An arginine on a helix, beside a loop of four consecutive glycines, marks this site on the target, a pyruvate/ketoisovalerate oxidoreductase catalytic domain-containing protein. The binder is an antibody Fv. Nothing here is measured: all structures and outcomes are computed predictions.

Target sequence: MMNKNCLLCGVGGQGVVLASKLIAYAAMDKGMDVRTSETIGMAQRGGSVVSHVRMGTKIHSPMIPKGCADVIMAFEPAEAVRCLPYLKEGGVAVVNQKAVQPVTATLGGGGYDGEAMIAYLKKHVHQLYVIDGEAICQKAGSPKVLNVALLGVALGSKVLDIQMEDMKAELARRVKPRFAKMNVLALELGAAAVQSRDYKER

Starting antibody: VH: EVQLQQSGAELARPGASVKLSCKASGYTFTSYITQWVKQRPGQGLEWIGAINPKNGETRYIQNFKGKATLTADKSSSTAYMQLSSLASEDSAVYYCARIDVKYPFIGLDYWGQGTSVTVSS VL: DIVMTQSPASLSMAIGEKVTIRCITSTDVIFVLNWYQQKPGEPPKLLISEATKRQPGVPSRFSSSGYGTDFVFTIENMLSEDVADYYCLQHYKAPFTFGGGTKLEIK

Modelled complex:
Amino acid sequence: MMNKNCLLCGVGGQGVVLASKLIAYAAMDKGMDVRTSETIGMAQRGGSVVSHVRMGTKIHSPMIPKGCADVIMAFEPAEAVRCLPYLKEGGVAVVNQKAVQPVTATLGGGGYDGEAMIAYLKKHVHQLYVIDGEAICQKAGSPKVLNVALLGVALGSKVLDIQMEDMKAELARRVKPRFAKMNVLALELGAAAVQSRDYKER
Amino acid sequence: EVQLQQSGAELARPGASVKLSCKASGYTFTSYITQWVKQRPGQGLEWIGAINPKNGETRYIQNFKGKATLTADKSSSTAYMQLSSLASEDSAVYYCARIDVKYPFIGLDYWGQGTSVTVSS
Amino acid sequence: DIVMTQSPASLSMAIGEKVTIRCITSTDVIFVLNWYQQKPGEPPKLLISEATKRQPGVPSRFSSSGYGTDFVFTIENMLSEDVADYYCLQHYKAPFTFGGGTKLEIK
């Protein structure tokens, strides 16, 4: 069993912590050793959320060392760039295309918008999946399933040792029954987005 | 061939106003945000603010709100900064510079030669 | 506002020696940090953008590293023409802020 390091990043309210818990639960259900940690405020005062999930055997620390993440799951493109030093050579990045940026960044002073950050990622990440999370959430019926949509993309990339059926079982246990169908649909739509495109970026 | 040509030195009395100009050539003026920077004699660099000449939007550091007024004239490819209610602390060299709207990560890549403002009684 | 702590404030070096200048930011600016050289009577000249990218025409003895909050600018094999003031700049978030500067002189 190979150890896997998954780093999740975004801003508050995007479901970063819940997504990391779902990964952790699914890995524990498969008998893996799992360590997690959250760090808040790494990117910006009061908004940035980073979650570390390490899975496998004999995990001694909850924090992923720089250059050691097998996958970065970014809910926001600037947060992907911020966490890029964690990504290992040849690692996978799954990135929601929609930026959460203050309007003031656009007056030529921020050096930042979502398109610019995605352009930077395309230059520096060889296995990059840029996802229209808004479109997936609309098809699934709620903006609140963005986290599950991105999780579907990560599972579809095969970078993690967690199968779609493992995650569907976890969703059935953890999500209220009336929301189960929309979460399963979001997961499936995310995974399908990977399989319908060539993700060799550059 | 990219140039930002600034107006000549200004000598002013306390309480007066001056209007500095920055004429752009060798690039599309409306594709860049014009920046303004202050440098007092023998001291470091202080960002004043910026103007988007395409739509006239401005941003100022708090200390320069009410002190500086930024405008731009698209037809002449010229940015302006008016400094009002001049005091001795306004004596400095003032630079204009640009940032690419399309790829802002380069930052302030080309600068004007600077305009010296001296406020004396 | 993002506070820029640049060190040292002044530095005397012999020709051929290695120059090292640090810039510490109070908050994370990712890679959006520039280095400038300014000679007397001249505007600042951009040497390095995006933390590490040397601009066209800048000699290879100039380099910079860093990401986030800690940045280091280096001149290998100092030459007499490198005598100048050096500044870091963050332009990640307005207001844009400069480091306090480093005056580099020949020993």

Numbering runs sequentially along each chain. That arginine, target R82, starts with a salt bridge to light-chain D28 and a hydrogen bond to light-chain Y92, while heavy-chain I33 and R59 rest against target L107. Each mutant is made from the best design so far, the incumbent, and compared with it.

## Heavy-chain I99Q

The predicted effect of heavy-chain I99Q on target engagement is a large improvement. This CDR-H3 isoleucine only grazes target G108, and the glutamine holds no steady contact. The gains lie elsewhere: heavy-chain E57 meets target L107, and light-chain Y92 and A94 form backbone-to-backbone hydrogen bonds with target G110 and G108, respectively. Glutamine may let the glycine loop settle against CDR-L3. This mutant becomes the incumbent.

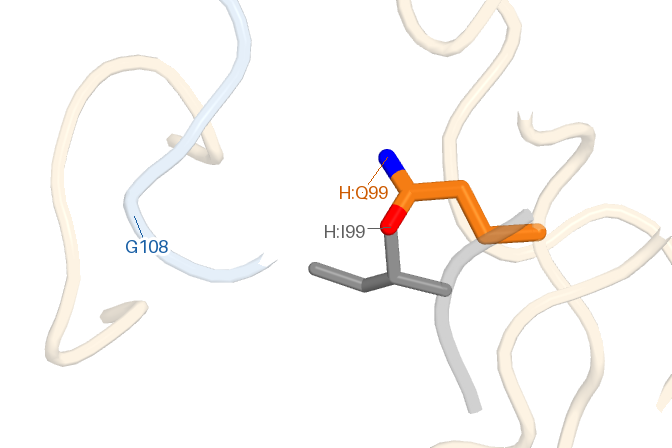
Heavy-chain I99Q near target G108, with the old side chain gray, the new one orange and the target blue. Dashes in these pictures mark polar contacts in a single prediction; some don't hold up in repeat predictions, and the text doesn't count them.

## Heavy-chain R59S and Y103S, light-chain E50D

According to the structural model, heavy-chain R59S and Y103S with light-chain E50D greatly decrease binding. In the incumbent, the arginine lies against target L107, the tyrosine covers target A119 and K123, and the glutamate brushes target Y120 and H124. The mutant cannot be placed reliably. Shortening all three side chains may remove too much support, but their effects cannot be separated.

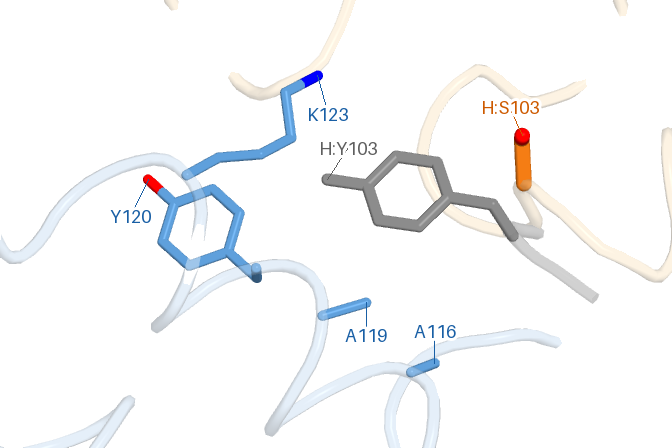
Heavy-chain Y103S with target A116, A119, Y120 and K123.

## Light-chain F31L

Honestly, the light-chain F31L mutant looks like a large step backward in the prediction. This CDR-L1 phenylalanine spans target V81 and Y120, whereas leucine reaches only the latter. The antibody shifts, gaining hydrogen bonds to target Y112 but losing heavy-chain contacts with target A119 and G110. The broad ring seems to bridge two helices in a way leucine cannot.

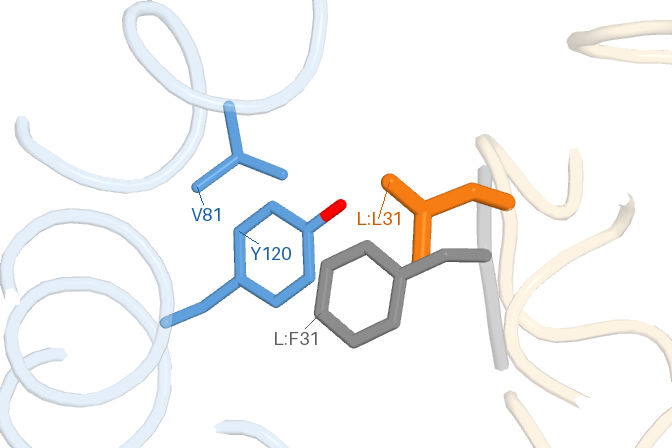
Light-chain F31L with target V81 and Y120.

## Heavy-chain V101R

With heavy-chain V101R, predicted engagement falls below the incumbent's. The CDR-H3 valine lightly touches target T106 and D113; arginine finds no lasting partner, despite that nearby acid. The pose moves, and heavy-chain P104 and F105 trade contacts with target A116 and G110 for target Y112. A long, charged side chain may disturb how the loop sits.

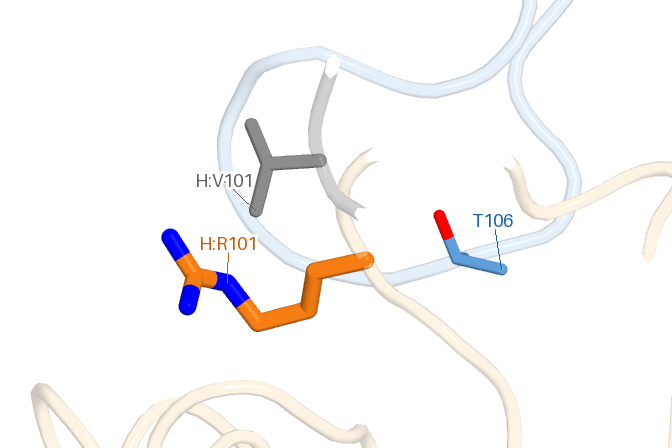
Heavy-chain V101R near target T106.

## Light-chain F31H

The model predicts that light-chain F31H sharply decreases binding. Phenylalanine's contacts with target V81 and Y120 give way to a complex too uncertain to interpret. Histidine is aromatic but smaller and more polar. Taken with the leucine result, this suggests that the patch favors a ring that is both large and hydrophobic.

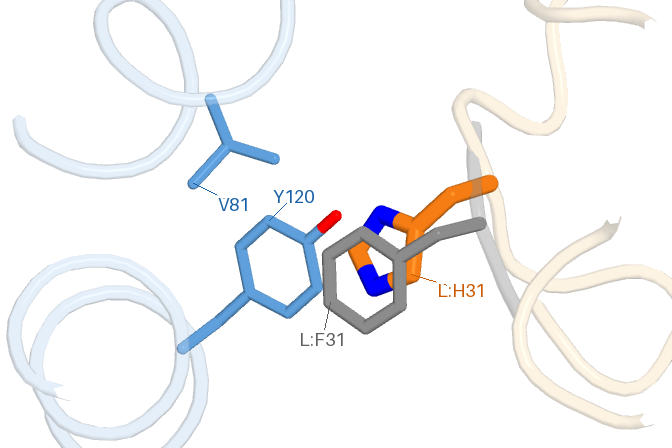
Light-chain F31H with target V81 and Y120.

## Light-chain K53W

The light-chain K53W mutant looks like a step backward in predicted binding. The CDR-L2 lysine sits close to target K123, a like charge, while tryptophan merely skims target H124. Heavy-chain P104 also loses its packing against target A116, as does light-chain Y92 against target G111. Those losses may outweigh any relief from repulsion.

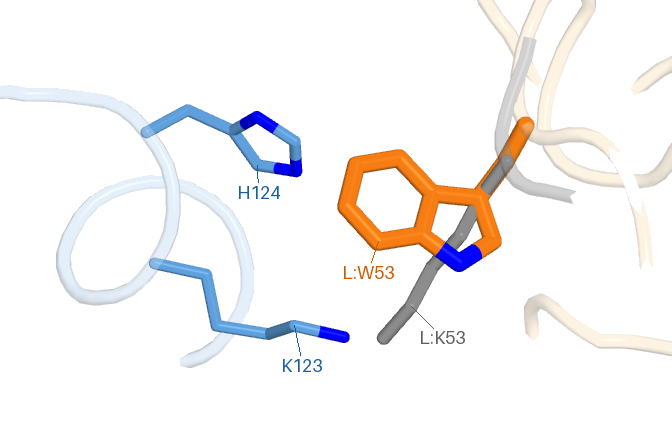
Light-chain K53W with target K123 and H124.

## Heavy-chain N52L and T58L, light-chain V32I

Together, heavy-chain N52L and T58L and light-chain V32I improve predicted engagement. Both CDR-H2 positions only graze target L107 before and after, with heavy-chain L52 adding a faint touch on target T106. In CDR-L1, isoleucine reaches target G110, where valine has no steady contact. Its extra carbon plausibly helps, though this mutant alone cannot assign credit. All three replacements enter the incumbent.

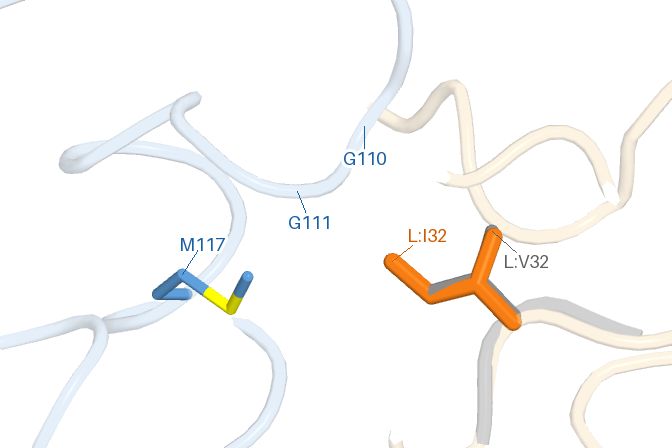
Light-chain V32I with target G110, G111 and M117.

## Heavy-chain Y103F and F105P, light-chain Y92F

According to the model, heavy-chain Y103F and F105P with light-chain Y92F greatly weaken binding. No reliable pose emerges. In the incumbent, heavy-chain Y103 lies on target A119 and K123, heavy-chain F105 contacts target G110, A116, M117 and Y120, and light-chain Y92 hydrogen-bonds to target R82. The mutant removes two hydroxyls and swaps a ring for backbone-constraining proline; any of these could matter.

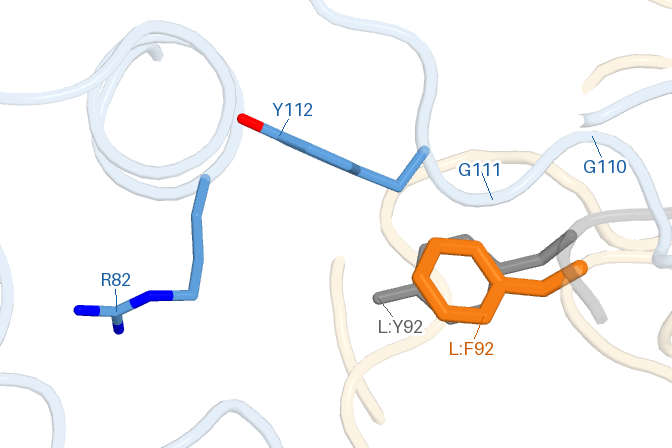
Light-chain Y92F with target R82, G110, G111 and Y112.

## Heavy-chain I33Y

Frankly, the heavy-chain I33Y mutant looks like a setback in the model. The CDR-H1 isoleucine nestles against target T106 and L107, while tyrosine keeps no steady contact. As the pose shifts, heavy-chain F105 gains target Y112, but heavy-chain contacts with target L107, A116 and G110 are lost. The ring is probably too bulky here.

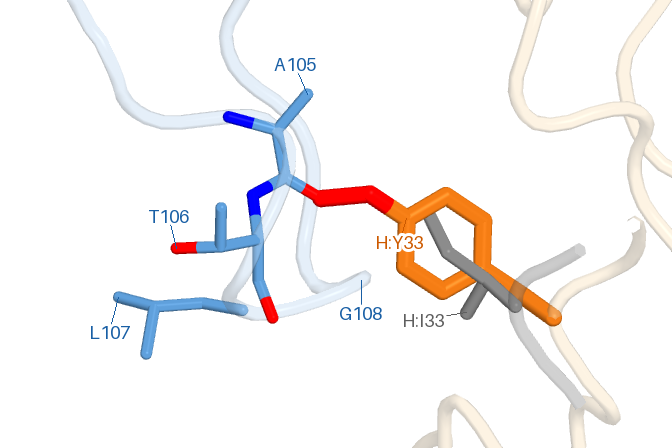
Heavy-chain I33Y with target A105, T106, L107 and G108.

## Light-chain E50R

The computed effect of light-chain E50R is a large drop in engagement. The CDR-L2 glutamate scarcely reaches target Y120, and arginine makes no stable contact. So small a change in contacts does not explain the result.

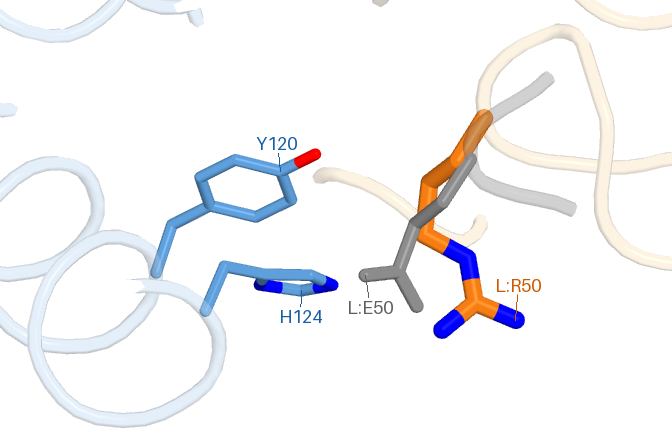
Light-chain E50R with target Y120 and H124.

## Heavy-chain Y103R

In the structural model, heavy-chain Y103R increases binding. The CDR-H3 tyrosine's packing against target A119 and K123 disappears, and arginine has no steady partner. However, heavy-chain P104 gains target D113, and target R82 gains a hydrogen bond with the light-chain D28 backbone and packing from light-chain Y67. Light-chain I30 loses target M117. The benefit appears indirect, and the replacement joins the incumbent.

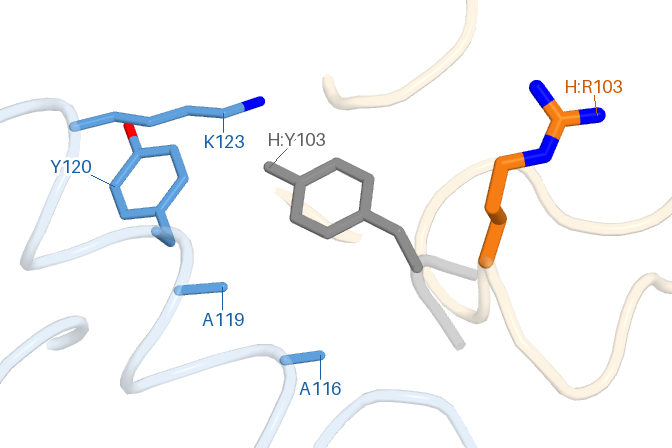
Heavy-chain Y103R with target A116, A119, Y120 and K123.

## Heavy-chain A50M

The heavy-chain A50M mutant looks like a big step backward in the prediction. The CDR-H2 alanine just brushes target L107; methionine presses against target L107 and G108, and other heavy-chain residues add contacts there. Yet light-chain A94 loses its packing and backbone hydrogen bond with target G108. The added bulk may pry the glycine loop away from CDR-L3.

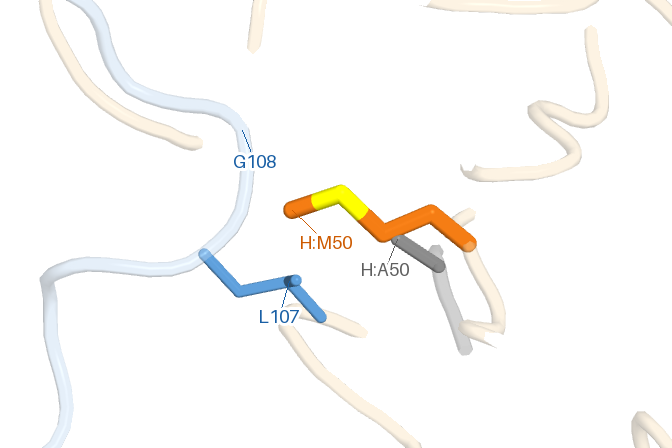
Heavy-chain A50M with target L107 and G108.

## Light-chain I32V

Light-chain I32V reduces predicted engagement relative to the incumbent. Restoring the original valine turns firm contact with target G110 into a glancing one. This isolates one of the three replacements adopted together and supports a contribution from isoleucine, leaving the value of the two heavy-chain leucines unresolved.

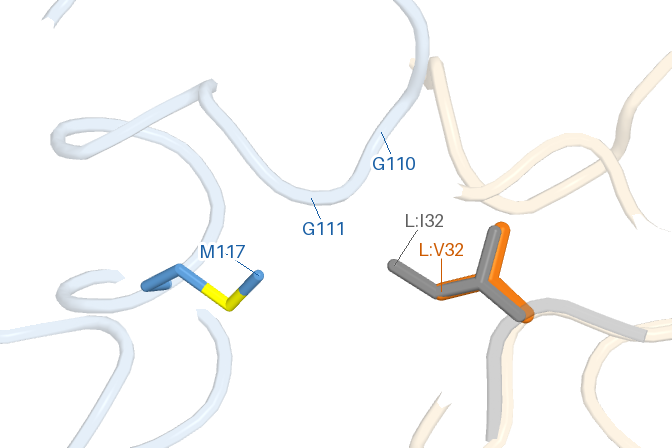
Light-chain I32V with target G110, G111 and M117.

## Heavy-chain F105I, light-chain I30G and F31Y

According to the model, heavy-chain F105I with light-chain I30G and F31Y strongly decreases binding. In the incumbent, heavy-chain F105 covers target A116 and M117, light-chain I30 meets target V81 and R82, and light-chain F31 spans target V81 and Y120. The mutant has no trustworthy placement. Disrupted hydrophobic packing is a likely cause, though no single replacement can be blamed.

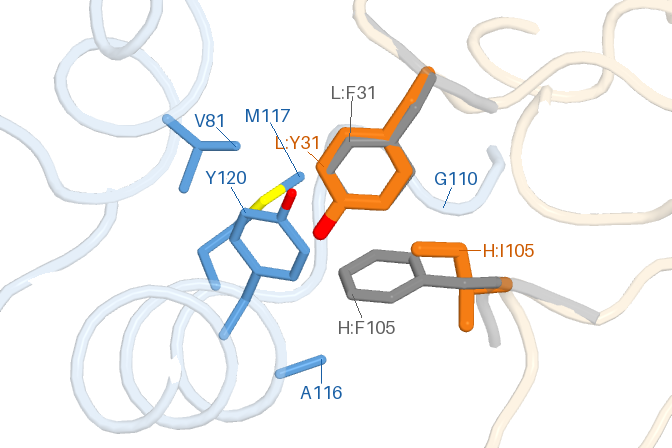
Heavy-chain F105I and light-chain F31Y, laid onto the incumbent's pose, with target V81, G110, A116, M117 and Y120.

## Heavy-chain A50S, light-chain T27V and Y92R

Honestly, the mutant combining heavy-chain A50S with light-chain T27V and Y92R looks like a major predicted setback. The original alanine and threonine only skim target L107 and Q44, respectively, whereas the tyrosine hydrogen-bonds to target R82 and the glycine loop. Placing an arginine beside target R82 could be repulsive, but with three replacements and no dependable pose, that remains a guess.

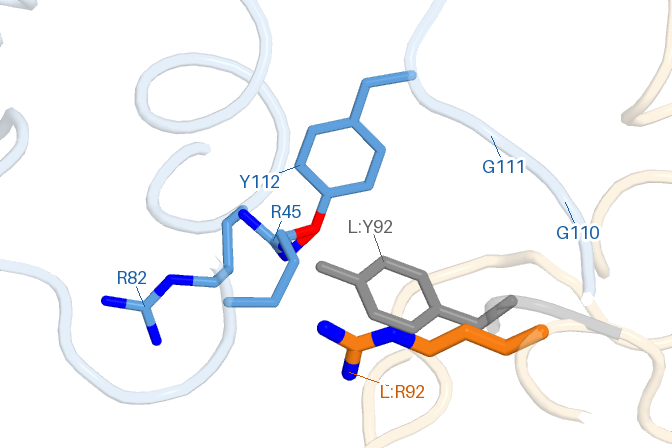
Light-chain Y92R with target R45, R82, G110, G111 and Y112.

## What the predictions favor

The best design carries heavy-chain N52L, T58L, I99Q and Y103R with light-chain V32I. It is predicted to be far better than the start, and its interface is modelled with confidence.

Final antibody: VH: EVQLQQSGAELARPGASVKLSCKASGYTFTSYITQWVKQRPGQGLEWIGAILPKNGELRYIQNFKGKATLTADKSSSTAYMQLSSLASEDSAVYYCARQDVKRPFIGLDYWGQGTSVTVSS VL: DIVMTQSPASLSMAIGEKVTIRCITSTDVIFILNWYQQKPGEPPKLLISEATKRQPGVPSRFSSSGYGTDFVFTIENMLSEDVADYYCLQHYKAPFTFGGGTKLEIK

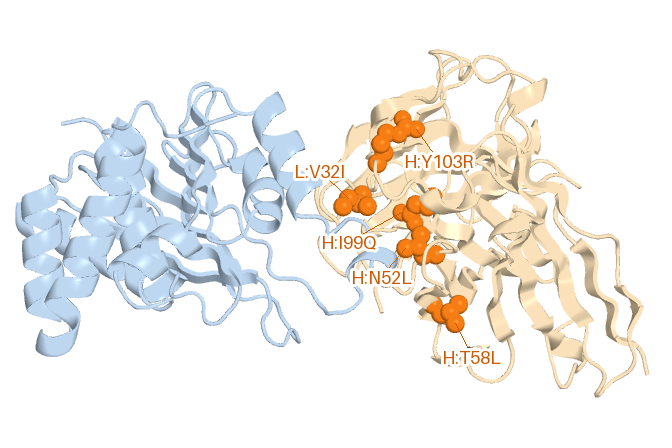
The whole final complex, with the target pale blue, the antibody pale orange and side chains that differ from the start as orange spheres.

The predictions favor backbone pairing of light-chain H91, Y92 and A94 with the target's glycine loop, supported by isoleucine at light-chain 32. Around target R82, they favor the acid of light-chain D28 and the tyrosines at light-chain 67 and 92. Hydrophobic side chains cover the helices: light-chain I30 and F31 at target V81, the latter also at target Y120, heavy-chain F105 at target A116 and M117, and compact heavy-chain I33 at target L107, alongside heavy-chain E57 and R59. Of these helix contacts, only light-chain F31 and heavy-chain I33 are tested singly. Glutamine at heavy-chain 99 and arginine at heavy-chain 103 seem to help indirectly.

The predictions disfavor extra bulk at heavy-chain 33 and 50, smaller or more polar residues at light-chain 31, tryptophan at light-chain 53, and arginine at heavy-chain 101 or light-chain 50. New contacts appear to be a poor trade when they cost backbone hydrogen bonds to the glycine loop.